Mutating a nanobody against thiamine-phosphate synthase

The target was thiamine-phosphate synthase from Magnetococcales: MDARAVIRGVYPIIDAGWIARSGFDADPREVAAQMAALGVSVTQLRGKGDGGDFHRFAQPWMAALRAAAPGIRVIVNDRVDIALALQADGVHVGQSDLPVAVARQLMGPGKLVGTSTHTPEEIAAAQADGVDSAGFGPIYAPGAKDDPYPVNQGLHKLRDAVTLAGDLPLTAIGGITLQTLPDIAATGVASAAMISDLWRDDWAGRLAQATRLWAQA

The starting nanobody, numbered sequentially and not by an antibody scheme, was: QVQLVESGGGLVQAGGSLRLSCAASGFTISDYSVHWYRQAPGKEREWVAAIFSGGGSTHYADSVKGRFTISRDNAKNTVYLQMNSLKPEDTAVYYCNVWDEISDGPEDQYWGQGTQVTVSA

The two are predicted to dock like this:
Amino acid sequence: MDARAVIRGVYPIIDAGWIARSGFDADPREVAAQMAALGVSVTQLRGKGDGGDFHRFAQPWMAALRAAAPGIRVIVNDRVDIALALQADGVHVGQSDLPVAVARQLMGPGKLVGTSTHTPEEIAAAQADGVDSAGFGPIYAPGAKDDPYPVNQGLHKLRDAVTLAGDLPLTAIGGITLQTLPDIAATGVASAAMISDLWRDDWAGRLAQATRLWAQA
Amino acid sequence: QVQLVESGGGLVQAGGSLRLSCAASGFTISDYSVHWYRQAPGKEREWVAAIFSGGGSTHYADSVKGRFTISRDNAKNTVYLQMNSLKPEDTAVYYCNVWDEISDGPEDQYWGQGTQVTVSA
């Protein structure tokens, strides 16, 4: 499985916390069908907290994705055990999760292993660990259209990260909205993660606009 | 359920030190980005320092670099701000702010109640 062919474009994150908090109630099969129709290549199932709750959340989403979007690769966040139980296409592990080498061993051949990075040093470490992909951010503060926080990476650091990463596909993370997406795409980053700006009442139109904005940049 | 409690503020003379704590309950603090902000009377809130999730890279405002150190104790689910060489201009209410780095929604942040730091000349 070529990570560069998978980790590209708009990267929708199906987050249990956001869905519970927002009351997002669209049929997972309709969501999966729209992703497939728009040419989305990758999505992530994500749930912080109790693993049993996350597994119960993720099961119907995985079933819907496999049924309505069999060409989309599905990454499970953090939990290698849940990734294996759901037969996911890969896992994304952070610094407090299993080490990349262990996640790679458990997932087996033909699966993607990604990690998160915040600095050039962490990108270099991820390259040395042989990850298939890396997140980079946060780019912006949550919900800010123009980020007022000086600690956020911003577009300049994202451009530098893309150059440093070379063939390693990066996913821009943090505060990415329809408004900021064209600027993110213009950096040459491989993909951009989106959650709450997608999963609203007008989600189908928002997802279509996101993929359009990415393609036009 | 989700709570952030700051502590460790107080009155200190210029040149002194304080350590602020931000204790989290209801979530694992190392999964999130943790920020310290401060607000002096009549002024806008000002960012001070951050520690990112996972590996914990740290960042500081220019006004505090070399004097303040942010750190995290995962076993205690707590973030600290060690403030050394304090100056009267450091006088403010200090707030702990937690947010999910990957999130893009305005409701994905949590704030503590604040702790007062007063630095006398």

All structures and binding outcomes described here were predicted by computer, and none was measured in an experiment.

The first variant carried E107K in the binder's CDR3 and was predicted to bind far worse than the start. E107 had only grazed target R21. A lysine there may have been repelled by the arginine, but the variant could not be placed reliably on the target, so this remained a guess. The starting design stayed the running best.

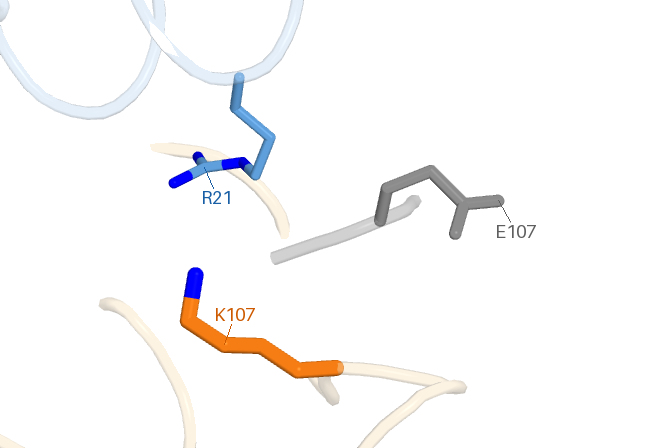
E107K beside target R21, with the variant laid onto the earlier pose, the old side chain gray, the new one orange and the target blue. Here and below, any dashes link polar atoms that lie close in one sampled model; the text counts only contacts that most of the models share.

Combining F52N in CDR2 with D104Y and Q109V in CDR3 also made predicted affinity far lower. Binder F52 had rested against target H118, P138 and V151, D104 had hydrogen-bonded to the target backbone from I195 to D197, and Q109 had made only glancing contact. No trustworthy pose emerged for this discarded variant, and the damage could not be assigned to one mutation.

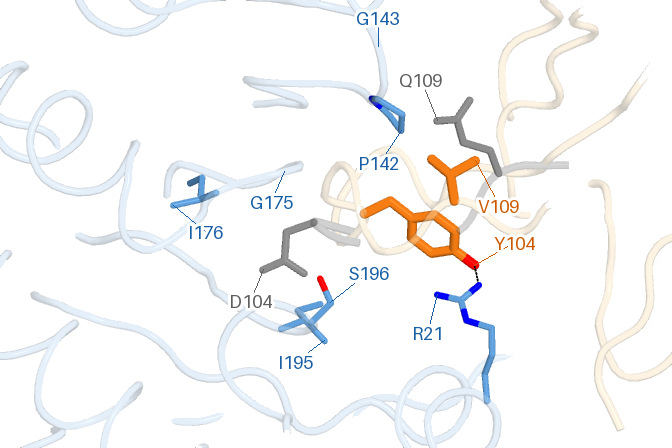
D104Y and Q109V, with target residues including P142, G175, I195 and S196.

With I102W, G105D and D108M, all in CDR3, the nanobody was predicted to bind better. I102 had touched target I173, A193 and I195, whereas the larger tryptophan kept I173 and reached S116, H118 and G137. D105 lay against target W18 and formed a salt bridge with R21, where glycine had offered little contact. M108 gave up the old aspartate's salt bridge with that arginine but still leaned on it. Either the added bulk or the relocated charge could have helped, and all three mutations entered the running best.

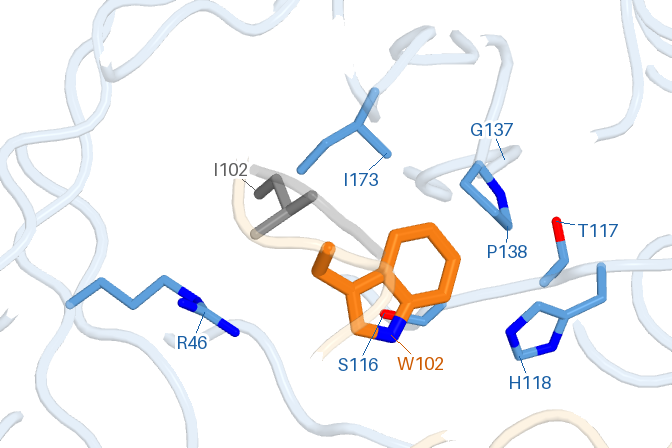
I102W among target residues including S116, H118, G137 and I173.

Pairing F52Y in CDR2 with D100A in CDR3 lowered predicted affinity, and the variant was dropped. The tyrosine retained target H118 and P138 but lost V151, while the alanine could not replace the salt bridge from D100 to target R46. The whole binder also shifted. Loss of an anchoring charge pair was a plausible cause, although D100A was not tested alone.

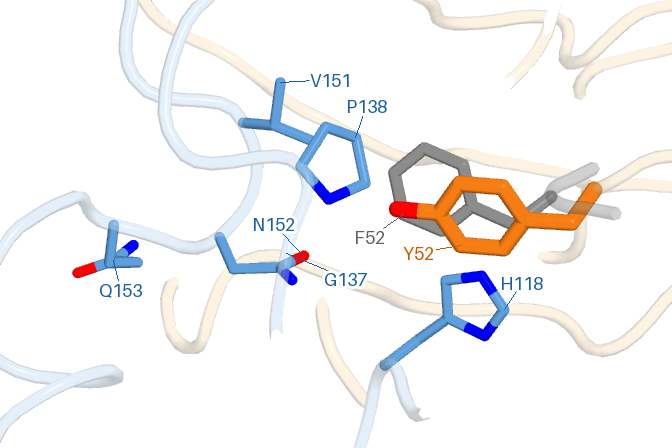
F52Y near target H118, P138, V151 and Q153.

The single CDR3 mutation D105T was predicted to bind worse than the running best. Threonine preserved the contact with target W18 but not the salt bridge with R21. This suggested that the negative charge was useful beside that target helix, and D105 was retained.

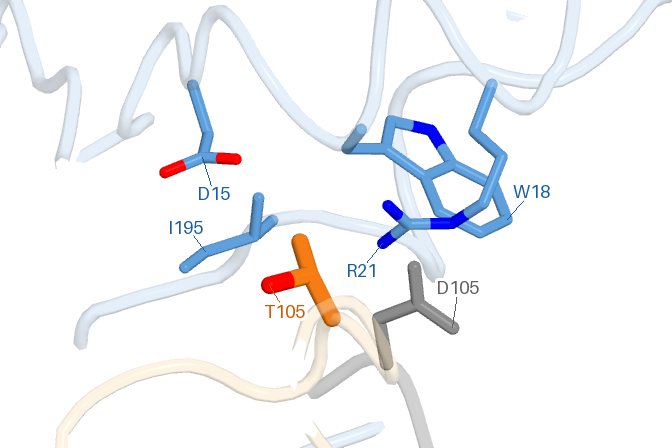
D105T with target D15, W18, R21 and I195.

Predicted affinity was higher after D104A, one position earlier in CDR3. The aspartate had hydrogen-bonded to the backbone of target G175, I195 and S196, while alanine simply sat against G174. Binder W102 moved from target S116, H118 and G137 toward I13, and binder H35 and W99 gained contacts with target V151 and A141, respectively. Burying a carboxylate means stripping away its water, and the hydrogen bonds may not have repaid that cost. A smaller residue may also have let the loop settle. D104A joined the running best.

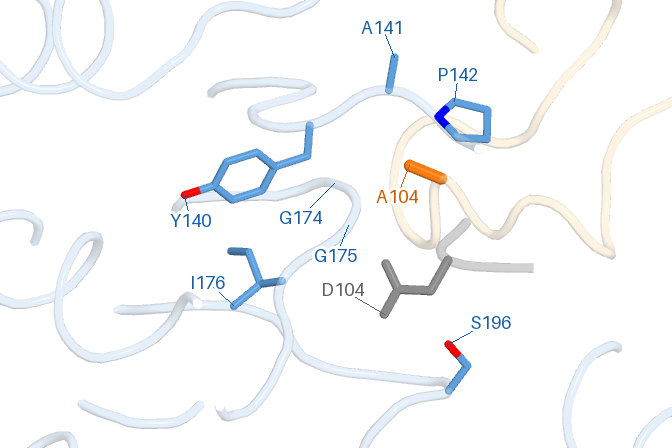
D104A with target residues including A141, G174, G175 and S196.

The CDR3 pair W102I and S103I left predicted affinity about the same. W102 had contacted target I13, R46, H92, I173 and A193, with a backbone hydrogen bond to G174, whereas isoleucine touched R46, I173 and I195. Position 103 traded its backbone hydrogen bond with target G175 for contact with D15. A new salt bridge from binder D105 to target R200 may have offset the losses. Neither mutation was adopted.

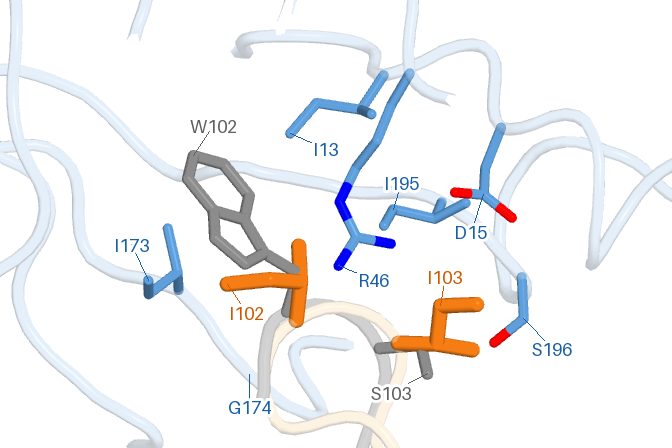
W102I and S103I among target I13, D15, R46, I173 and I195.

A variant with Y32N in CDR1 and A50S in CDR2 was predicted to bind about as well as the running best, which stayed in place. Position 32 lost a faint contact with target K48, and position 50 brushed target V151 as either residue. Both appeared to contribute little to the interface.

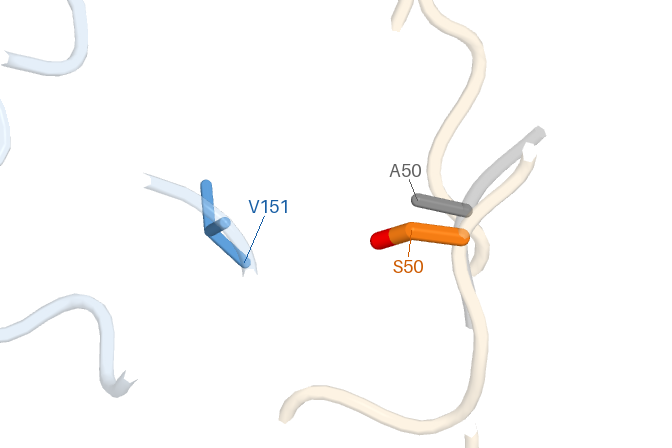
A50S beside target V151.

When Y32N came with the CDR2 mutation G56F, predicted affinity was far lower. N32 again made no steady contact, and the phenylalanine only skimmed target Q95. Farther away, binder W102 slid toward target S116, H118 and G137, losing I13, H92 and the backbone bond to G174. Since Y32N had been tolerated alongside A50S, G56F was the likelier cause, though not an isolated one. The pair was rejected.

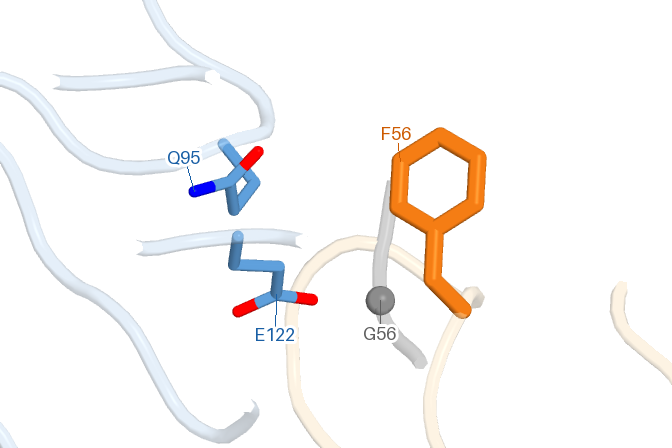
G56F near target Q95 and E122.

At the same CDR2 position, G56D alone made no appreciable difference to predicted affinity and was not kept. Neither glycine nor aspartate held a lasting contact with the target, although binder Y110 gained a hydrogen bond to target R21. The position evidently could accept a small polar side chain.

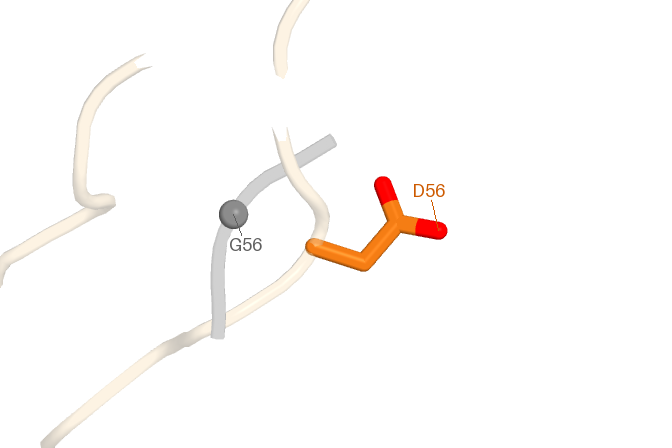
G56D, with no target residue near enough to draw.

The variant combining G55A in CDR2 and S103G in CDR3 was predicted to bind far worse and was set aside. Alanine pressed more closely on target Q95, but the backbone hydrogen bonds from binder positions 102 and 103 to target G174 and G175 both disappeared. Glycine can form such bonds, so its extra flexibility may have loosened the loop. A contribution from G55A could not be excluded.

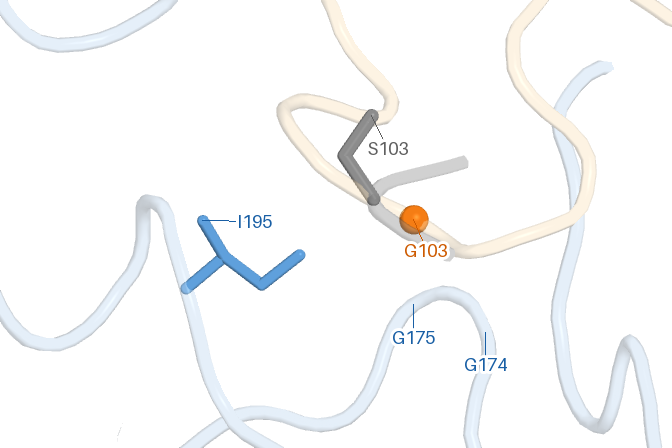
S103G with target G174, G175 and I195.

Far lower predicted affinity also followed W102Y with Q109I, both in CDR3. Position 109 touched target P142 before and after. The tyrosine hydrogen-bonded to target H118 but kept only I173 of the tryptophan's partners, while binder E101 lost its own bond to H118 and S103 lost its bond to target G175. Because isoleucine had been tolerated at 102 in another pair, a misplaced polar hydroxyl seemed a better explanation than reduced size. The running best was unchanged.

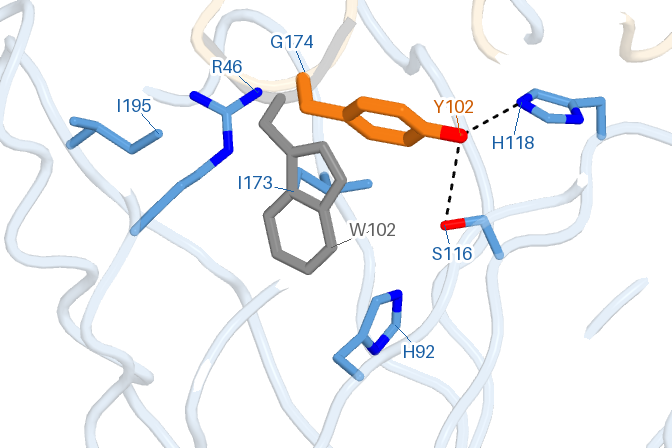
W102Y among target residues including R46, H92, H118 and I173.

G55N in CDR2 together with P106L in CDR3 gave a nanobody predicted to bind far worse, and neither was carried forward. Local contacts did not explain this, as position 55 still grazed target Q95 and position 106 still met P142. The harm may have been indirect, since binder W99 lost target P138 and W102 lost target I13 and R46.

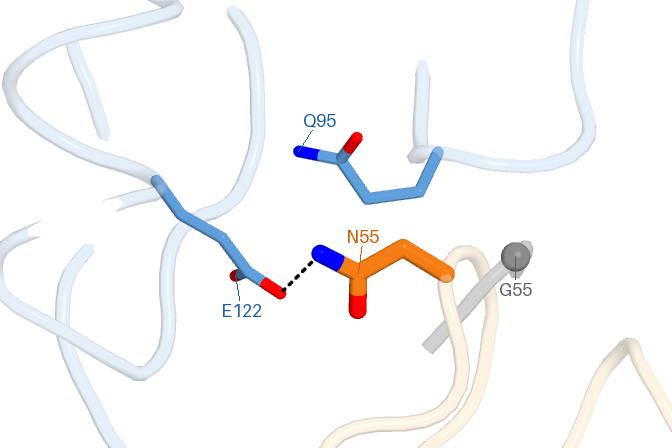
G55N near target Q95 and E122.

On its own, S57L in CDR2 made predicted affinity far lower. Serine had lightly touched target H118, T119 and E122, and leucine made firmer contact with H118. However, binder W99 came away from target P138, and W102 from target I13 and H92. Extra bulk at the edge apparently disturbed the seating of CDR3, so S57 stayed.

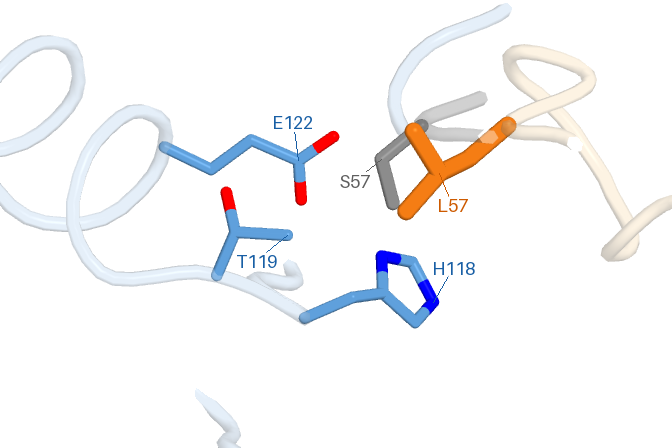
S57L beside target H118, T119 and E122.

The CDR3 variant S103Y was predicted to bind worse and was not adopted. Tyrosine hydrogen-bonded to target D15 and lay against D15 and I195, but the loop's backbone bonds to target G174 and G175 were lost. Isoleucine here, alongside W102I, had given up those bonds at no clear cost, so the ring's bulk or its fit beside W102 may also have mattered.

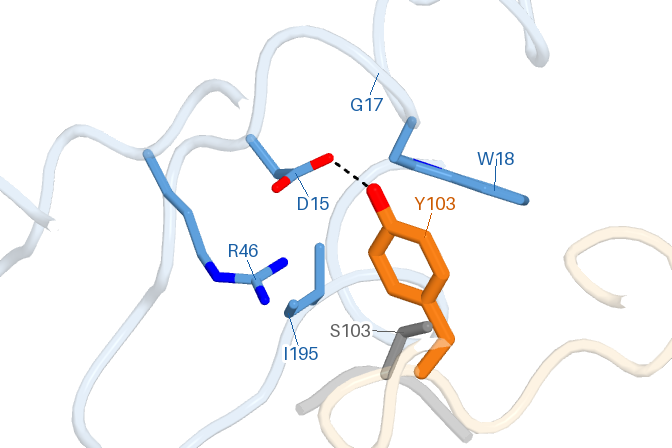
S103Y with target residues including D15, W18 and I195.

Introducing F52Y and G56N together in CDR2 gave higher predicted affinity. The tyrosine kept target H118 and P138, let go of V151, and added hydrogen bonds to Q153 and the backbone of P150. Like the glycine before it, N56 had no steady target partner. The new hydroxyl was therefore the likelier source of the gain, though it was not tested separately. Those bonds had been absent when F52Y accompanied D100A, a reminder that a mutation's effect can depend on its context. This variant became the running best.

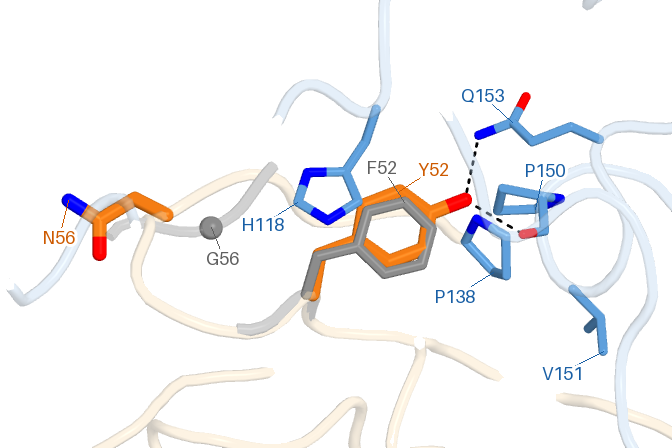
F52Y and G56N with target H118, P138, P150, V151 and Q153.

Predicted affinity was lower with D31G in CDR1 plus Y52F and G54S in CDR2. Removing D31 relieved a close approach to the like-charged target D78 but weakened contact with K48. S54 touched target Q95 and hydrogen-bonded to E122, while F52 regained target V151 and lost the bonds to P150 and Q153. The result was consistent with a useful Y52 hydroxyl without proving it, and the variant was dropped.

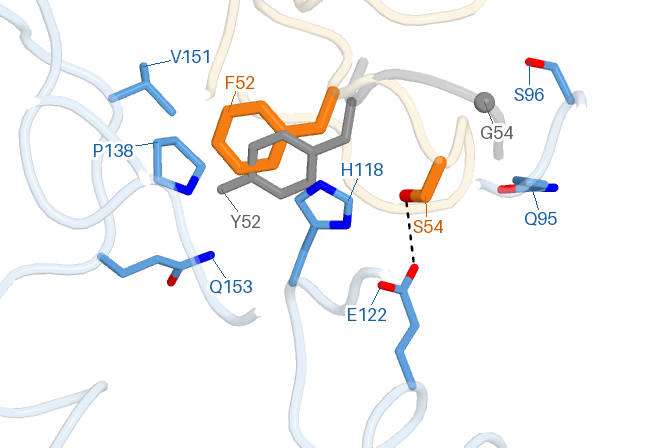
Y52F and G54S near target Q95, H118, E122, V151 and Q153.

The best design overall carried F52Y, G56N, I102W, D104A, G105D and D108M. It was predicted to bind far better than the start, with moderate confidence in the modelled interface. Its sequence was: QVQLVESGGGLVQAGGSLRLSCAASGFTISDYSVHWYRQAPGKEREWVAAIYSGGNSTHYADSVKGRFTISRDNAKNTVYLQMNSLKPEDTAVYYCNVWDEWSADPEMQYWGQGTQVTVSA

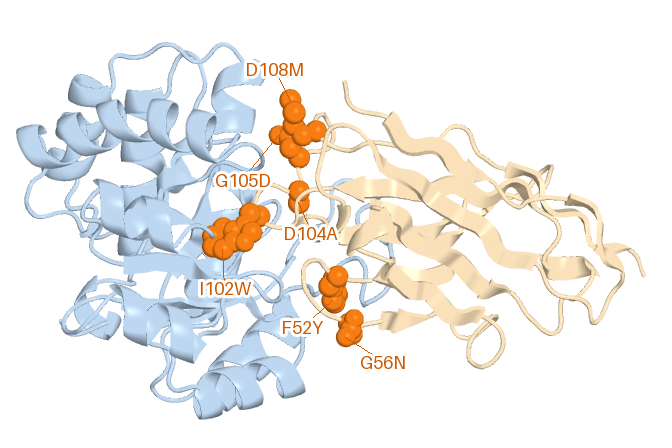
The final complex, with the target pale blue, the binder pale orange and the side chains that differ from the start as orange spheres.

Against this target, the predictions favored an interface carried mainly by CDR3. It had a hydrophobic residue at 102 against target I173, a serine at 103 with its backbone paired to target G175, and a small, uncharged alanine at 104. Acidic residues flanked this tip, with D100 at target R46, E101 at target H118, and D105 first at target R21 and finally at S196. Binder W99 and P106 met the target loop around P142, and M108 covered target W18 and R21. Outside CDR3, the favored design placed a tyrosine at 52 to bond with target P150 and Q153, while framework W47 lay along target P148, P150 and V151.

The predictions disfavored lysine at 107, threonine at 105, tyrosine at 103 and leucine at 57. With less certain attribution, they also disfavored variants that removed the charge at 100, replaced G55, or placed tyrosine at 102, glycine at 103 or phenylalanine at 56. Extra contacts at the CDR2 edge were a poor trade when CDR3 lost its seating.